Interviewer: The target is an unannotated protein from an Actinomycetes bacterium, possibly just one domain of it.

Target sequence: MGKSGSGKSSIINSLLGFIPFTGRIEINGEELTPKHDELFSVLLQDDYLFATSIRENLKIGKPDATDRDLEQILEIVELADLIHKLPEGLDTHVGPLGYNFSGGEKQRMKLARLLLRNTPVFILDEPFEFLDANQVARIANKVSRVLANKTVIIVSHLELNIPSKVITLVH

Starting minibinder: RRRRRRRRRIRIYVLNPNLANSLSPEEIEELVDAMDEAAEEAAGEGDPGPWYLEVDDDTEEFDDRREWRRAFLEAIFQ

Modelled complex:
């Protein structure tokens, strides 16, 4: 349905409105224009995984990713052990005909796919939803190190203990 | 009209803001205009307010969504 939860969705639409649609924003004389794939990597809550293998899902982020690239990013989001236990590993099919991933596992897989991209700005909408506090602390710190050379905007209801400027929106 | 039942705190963590560079007031205004236009096209009319922005323990209340967006962008890019 797409109408409920208007408060949170409306805030995020207000914050992220410039990303998919503006062609006229300039920073330092450089236009932030329709090359969105070159400037922004965005994780939205309604992103989805395709009905194909884990490997093919992750390679959407980086088409020339090696298996080593994929294994390293799966360690960052703490999915490597799960996938190693699957009989088909990275070739495991996502969806009803394959392995039935939990909401948290799906979220971390979407995060892994995004982290494989190489853009100057990342925007993460609730990237740590469904994770327990210890896992949030570990993964958030690993993400901050992986993206150390990038500007990262994380929208979260959670209190994250990472080096950052914190802006709080209350509504 | 129904009052807001509960406030939710949404935290925006900005890592490495210096890499996003500073924006001039004119550039910020262009972004606010673009955000307003994009929100109207998406039919995303958000809550009526009031809105709050907390930066470094200072909290400011806004009755105007446009002013709230401007303050938010200034907090990120300045």
């Amino acid at each position: 349905m797409g109408k409920s939860g208007s408060g949170k969705s409306s805030i995020i639409n207000s914050l992220l409105g410039f990303i998919p649609f503006t062609g006229r924003i300039e920073i330092n004389g450089e236009e932030l224009t329709p090359k969105h794939d070159e400037l922004f990597s965005v994780l939205l809550q309604d992103d989805y995984l395709f009905a194909t293998s884990i490997r093919e899902n992750l390679k959407i982020g980086k088409p020339d990713a090696t298996d080593r690239d994929l294994e390293q990013i799966l360690e960052i989001v703490e999915l490597a052990d799960l996938i190693h236990k699957l009989p088909e590993g990275l070739d495991t099919h996502v969806g009803p005909l394959g392995y039935n991933f939990s909401g948290g596992e799906k979220q971390r897989m979407k995060l892994a796919r995004l982290l494989l991209r190489n853009t100057p700005v990342f925007i993460l909408d609730e990237p740590f939803e469904f994770l327990d506090a210890n896992q949030v602390a570990r993964i958030a710190n690993k993400v901050s190190r992986v993206l150390a050379n990038k500007t990262v905007i994380i929208v979260s209801h959670l209190e994250l203990n990472i080096p950052s400027k914190v802006i709080t929106l209350v509504h | 009209r129904r009052r807001r039942r509960r406030r939710r705190r949404i935290r925006i963590y900005v890592l490495n803001p210096n890499l996003a560079n500073s924006l001039s007031p004119e550039e910020i205004e262009e972004l606010v205009d673009a955000m307003d236009e994009a929100a109207e096209e998406a039919a995303g009319e958000g809550d009526p307010g009031p809105w709050y922005l907390e930066v470094d323990d200072d909290t400011e209340e806004f009755d105007d969504r446009r002013e709230w967006r401007r303050a938010f962008l200034e907090a990120i890019f300045q």

Designer: All the structures and binding effects we discuss are computed predictions, not measurements.

Interviewer: The first step mutates the binder's Leu19 to Tyr, in a loop. What happens?

Designer: It is predicted to be neutral. Tyrosine rests against the target's Asn149 and Lys150 just as leucine does, so the larger ring finds no new partner. The starting sequence remains the working design.

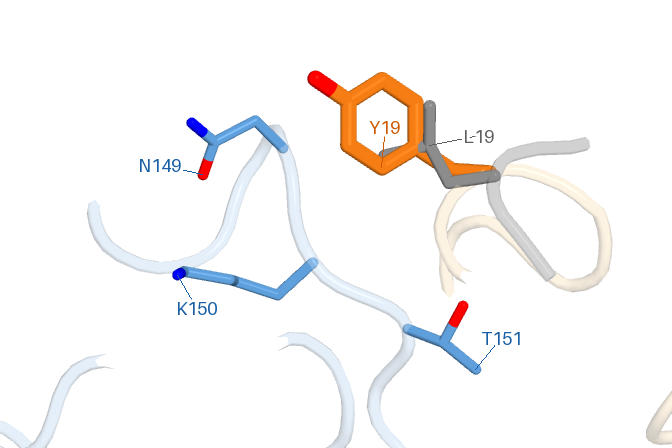
Leu19 to Tyr beside target Asn149, Lys150 and Thr151, with the old side chain gray, the new one orange and target residues blue. Only one of the repeated predictions is pictured each time, with dashes for its possible hydrogen bonds; the discussion ignores those that don't recur across predictions.

Interviewer: Next come Arg8 to Met and Arg9 to Glu in the binder's first strand, with Asn16 to Asp and Leu23 to Phe in loops.

Designer: That combination underperforms in silico and is dropped. In the working design, Arg8 pairs with the backbone of target His171, Arg9 lies against Thr168 and Val170, and Asn16 hydrogen-bonds to a target loop. The variant has no reliable placement, so the cause is unclear.

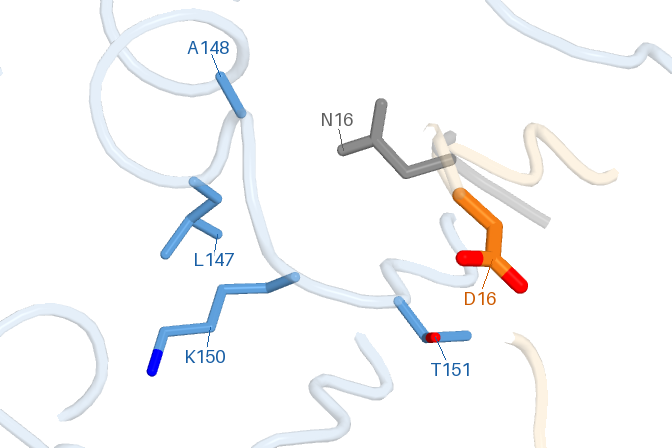
Asn16 to Asp, with target Leu147, Ala148, Lys150 and Thr151.

Interviewer: What about Arg4 to Leu, in the opening loop, and Trp51 to Thr, in the second strand?

Designer: Predicted binding is about the same, so neither is kept. Leucine gains a contact with target Val170, while threonine gives up tryptophan's packing against His171. The two effects may cancel.

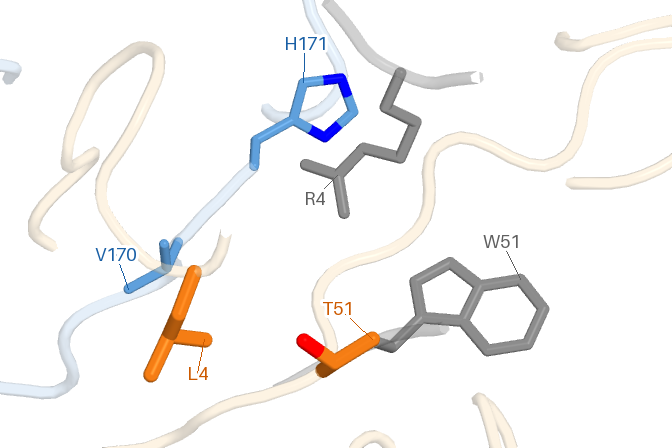
Trp51 to Thr and Arg4 to Leu, with target Val170 and His171.

Interviewer: And Asn16 to Asp and Ala20 to Val, with Glu27 to Asp and Arg69 to Leu in the helices?

Designer: The set is predicted to be neutral and isn't adopted. Aspartate lacks asparagine's side-chain donor and loses the hydrogen bonds to the backbone of target Leu147, Ala148 and Lys150. Position 20 lets go of Thr151. But the binder shifts, Leu69 meets target Ile11 and Asp27 forms a salt bridge with target Arg24, which may compensate.

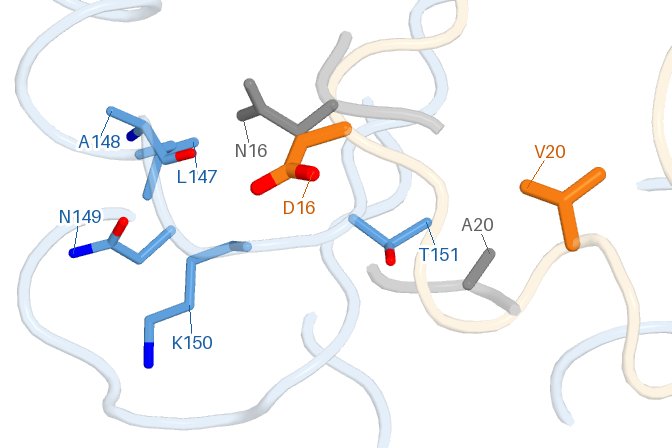
Asn16 to Asp and Ala20 to Val, with target residues Leu147 through Thr151.

Interviewer: How does Glu54 to Ile fare, alone in the second strand?

Designer: It is expected to be a much stronger binder, and becomes the working design. Both residues pair with the backbone of target Thr168 and pack against it. Isoleucine is beta-branched and nonpolar, so it probably steadies the strand and covers threonine's methyl group better than a charged glutamate. Elsewhere, the binder's Phe72 trades target Leu15 for Leu169, and Phe77 reaches Ile153.

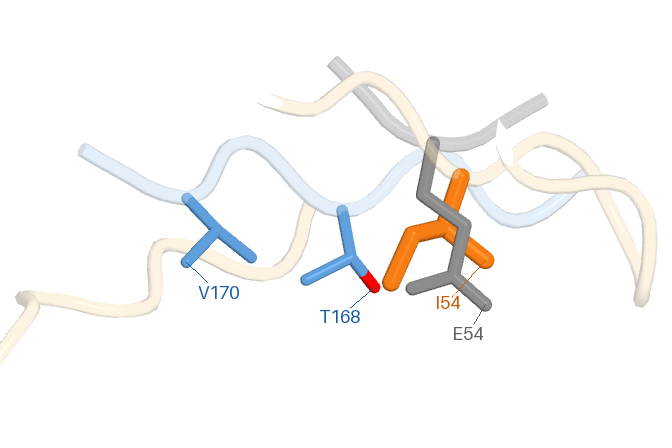
Glu54 to Ile, with target Thr168 and Val170.

Interviewer: Does Glu26 to Val, in the first helix, change anything?

Designer: By the model, binding is about as likely as before. Neither side chain makes lasting contact with the target, which probably explains the indifference. Glutamate stays.

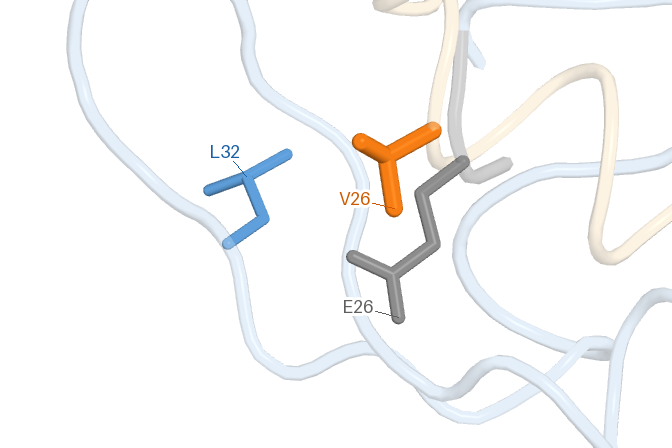
Glu26 to Val, with target Leu32.

Interviewer: Now Arg11 to Gln in the first strand, plus Ala34 to Lys, Phe72 to His and Ile76 to Leu in the helices.

Designer: This variant is far less likely to bind, by the model, and is discarded. Beforehand, Arg11 lies against target Val166, Ala34 against Phe18, Phe72 against Ile167 and Leu169, and Ile76 against Ile153 and Ile167. Putting lysine and histidine on such nonpolar surfaces could be costly, but with no dependable pose, that is only an inference.

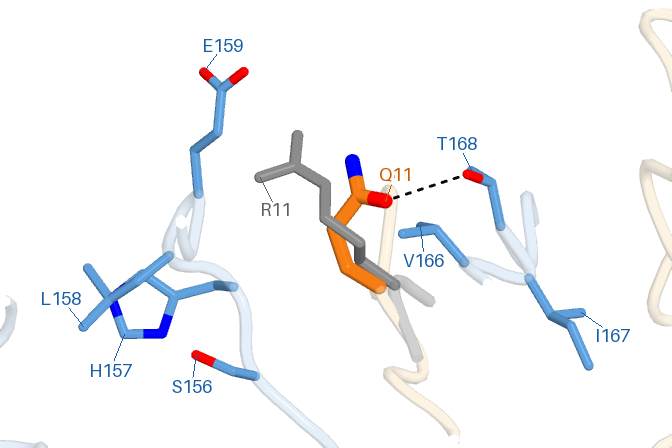
Arg11 to Gln, with target Ser156 through Glu159 and Val166 through Thr168.

Interviewer: Back in the second strand, what does Ile54 to Asn do?

Designer: It is predicted to be deleterious, so isoleucine stays. Asparagine retains the pairing and packing with target Thr168, but the binder's Arg8 and Trp51 lose contacts with His171. Like glutamate, asparagine is polar and less suited to strands, which supports the idea that side-chain character matters here.

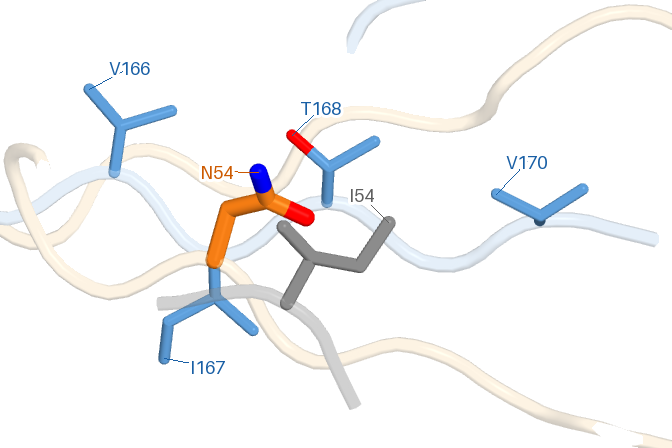
Ile54 to Asn, with target Val166, Ile167, Thr168 and Val170.

Interviewer: Take two neighbours in the first strand, Ile12 to Val and Tyr13 to Phe.

Designer: The pair outperforms in silico and enters the working design. Valine keeps the backbone pairing with target Ile167 but no longer reaches Leu169. Phenylalanine loses the hydroxyl's hydrogen bonds to the backbone of Leu158 and Leu160, yet still nestles among Ser156, Leu160, Ser164 and Val166. The binder's Arg11 also gains a salt bridge to Glu159. The ring seems to matter more than its hydroxyl, though neither mutation can be credited alone.

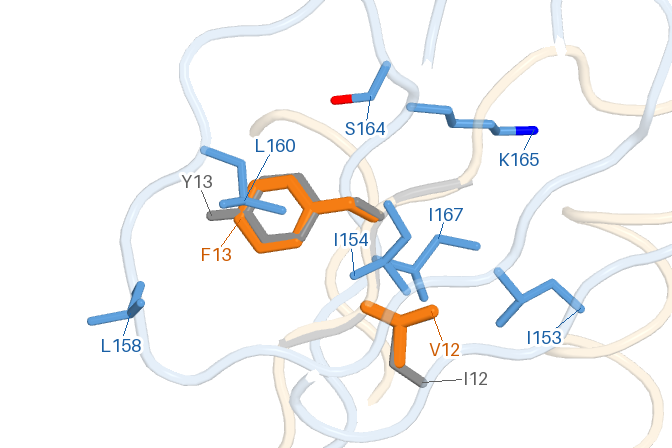
Tyr13 to Phe and Ile12 to Val, with target Ile154, Leu158, Leu160, Ser164 and Ile167.

Interviewer: Along that strand and the following loop, consider Arg8 to Lys, Arg9 to Trp, Phe13 to His and Asn16 to Tyr.

Designer: The result is expected to be a much weaker binder, and is rejected. The original residues contact target His171, Val170, the pocket around Leu160 and the loop at Lys150, respectively. No trustworthy pose emerges for the replacements. Histidine may be too polar for that pocket, or the new rings at 9 and 16 too bulky.

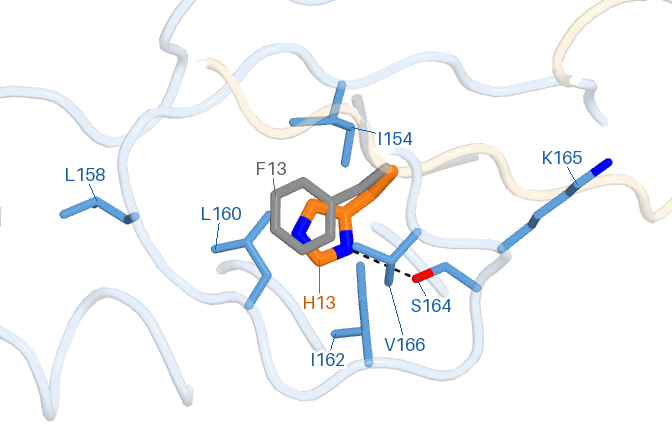
Phe13 to His, with target Ile154, Leu160, Ser164 and Val166.

Interviewer: What about Leu15 to Met and Ile54 to Leu, one in each strand?

Designer: Together they underperform in silico and aren't carried forward. Methionine keeps leucine's contacts with target Ser144, Val152 and Ile162 but loses Ile154. Leu54 still sits on Thr168, though without beta-branching. Either could be responsible, so staying hydrophobic apparently isn't enough.

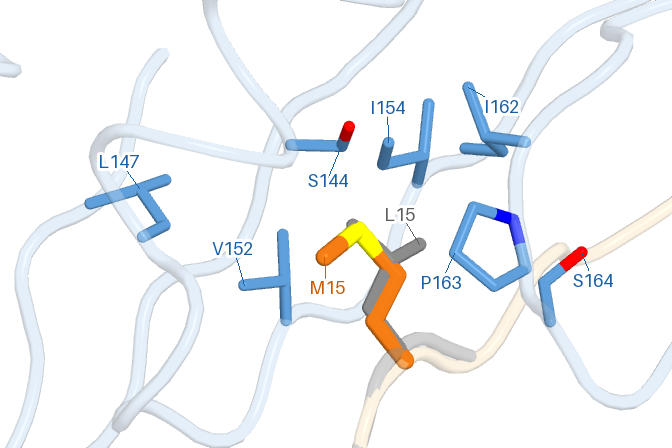
Leu15 to Met, with target Ser144, Val152, Ile154 and Ile162.

Interviewer: The next step combines Ala39 to Leu and Arg69 to Lys in the helices, Tyr52 to Arg in the second strand, and Asp56 to Ser just beyond it.

Designer: It is predicted to be strongly deleterious, and the working design stands. Arg52 still pairs with target Val170 and packs on it, but a flexible, charged chain may cover valine less well than a ring. Lys69 loses arginine's hydrogen bond to target Ser14, Leu39 meets Ser10, and position 56 only grazes Val166 either way. The contacts don't single out a cause.

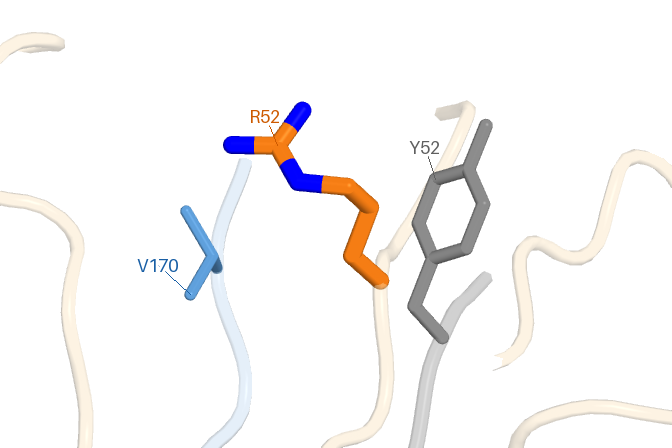
Tyr52 to Arg, with target Val170.

Interviewer: And Ile10 to Leu and Trp51 to Tyr in the strands, with Ala34 to Met and Ala75 to Glu in the helices?

Designer: This version is more likely to bind, by the model, and becomes the working design. Where isoleucine packs only on target Ile11, Leu10 also reaches Lys8, Val155 and Leu169. Met34 extends beyond Phe18 to His36, Tyr51 keeps a ring against His171, and Glu75 adds a salt bridge to Lys165. Fuller packing and matched charges plausibly both help, but their shares are unknown.

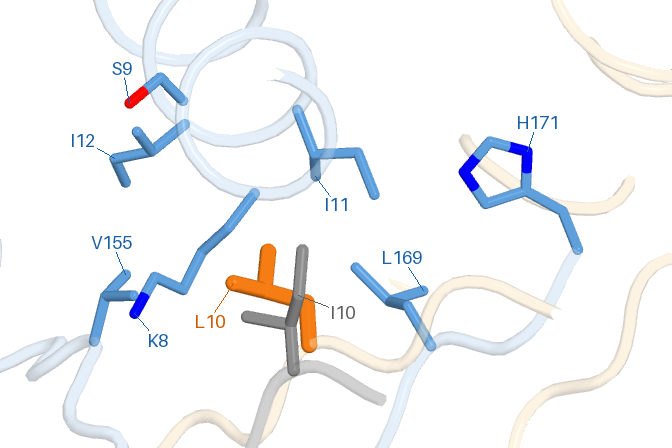
Ile10 to Leu, with target Lys8, Ile11, Val155 and Leu169.

Interviewer: What happens with Arg65 to Tyr, in the second helix?

Designer: It underperforms badly in silico, so arginine stays. Arginine has no persistent target contact, and tyrosine only brushes target Ile11. The binder's Arg8, Arg11 and Val14 lose some packing, but the local contacts don't explain so large an effect.

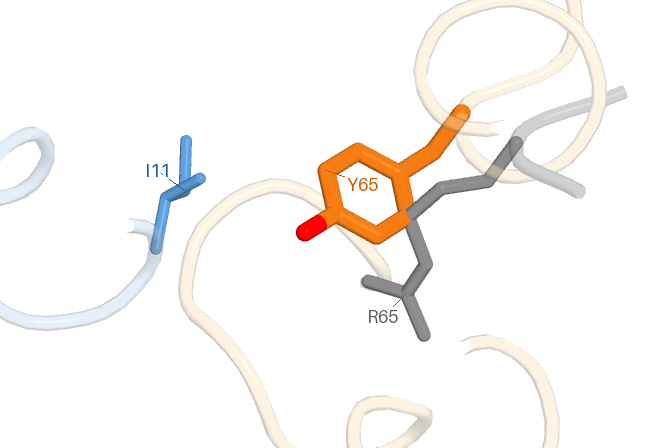
Arg65 to Tyr, with target Ile11.

Interviewer: How about Ala42 to Val and Ile76 to Leu, one in each helix?

Designer: That variant is expected to be a weaker binder and is set aside. Position 42 stays at the fringe, while Leu76 keeps target Ile153 and adds target Leu15. However, the binder's Val14 loses Ile167, and Glu27 loses its salt bridge to Lys35. The new contact may come at the expense of fit elsewhere.

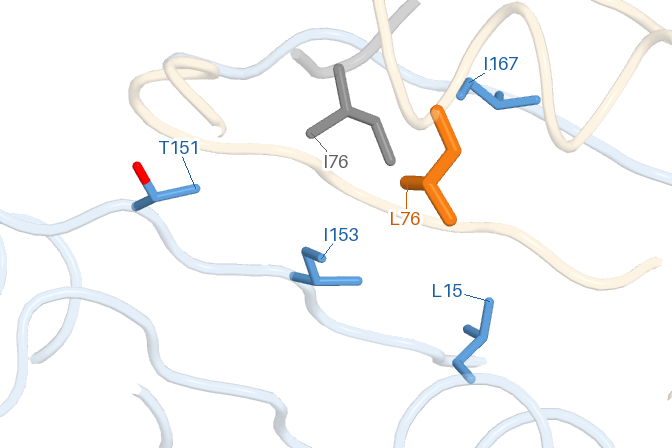
Ile76 to Leu, with target Leu15, Thr151, Ile153 and Ile167.

Interviewer: And Met34 to Gln in the first helix, with Ile54 to Lys in the second strand?

Designer: By the model, binding becomes far less likely, and both are dropped. Glutamine leaves target Phe18 and His36 for Phe21. Lysine keeps the contacts with Thr168 but returns a charge to that position. Both replace nonpolar side chains with polar ones, and either could contribute.

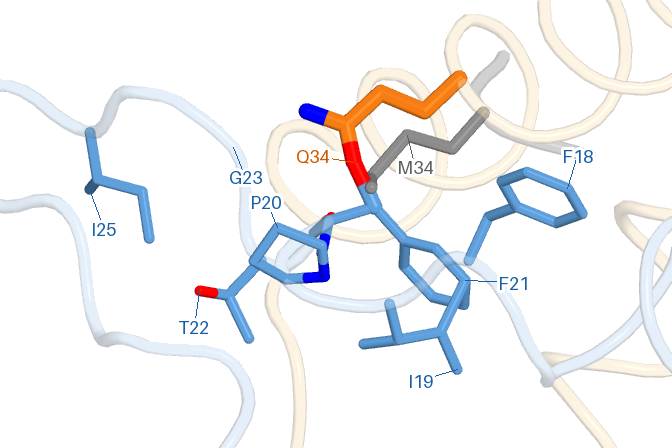
Met34 to Gln, with target Phe18, Ile19, Pro20 and Phe21.

Interviewer: Which design comes out best overall?

Designer: The one carrying Ile10 to Leu, Ile12 to Val, Tyr13 to Phe, Ala34 to Met, Trp51 to Tyr, Glu54 to Ile and Ala75 to Glu. It is expected to be a much stronger binder than the start, with a confidently modelled interface.

Final sequence: RRRRRRRRRLRVFVLNPNLANSLSPEEIEELVDMMDEAAEEAAGEGDPGPYYLIVDDDTEEFDDRREWRRAFLEEIFQ

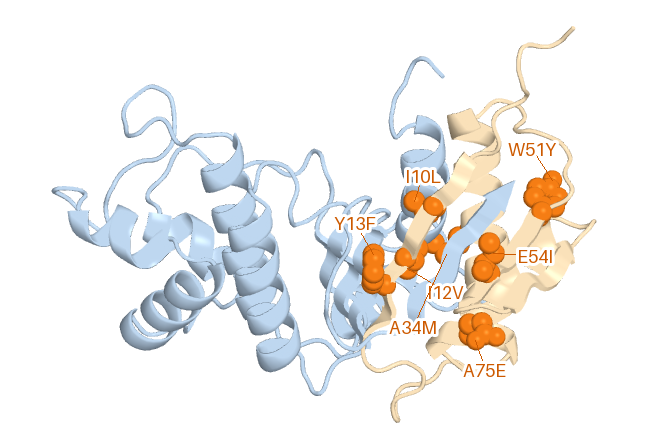
The final complex, with the target pale blue, the binder pale orange and side chains that differ from the start as orange spheres.

Interviewer: So what does this target want from a binder?

Designer: The predictions favor backbone pairing, with binder residues 8 to 15 running along target Val152 to Ser156 and Lys165 to His171, and residues 52 to 56 along Val166 to Val170. The clearest preference is isoleucine at 54, a nonpolar, beta-branched partner for target Thr168.

Less directly, they favor leucines at binder positions 10 and 15, phenylalanine at 13 near target Leu160, rings at 51 and 52 against His171 and Val170, and nonpolar helix residues at 34, 72 and 76 covering Phe18, Ile167, Leu169 and Ile153. Charges fit where they have partners, as the binder's Arg11 does in target Glu159 and its Glu75 in Lys165.

They disfavor polar residues at 54 and tyrosine at 65. Combinations that put polar side chains at 13, 34, 52 or 72 also fare poorly, though none of those mutations is isolated.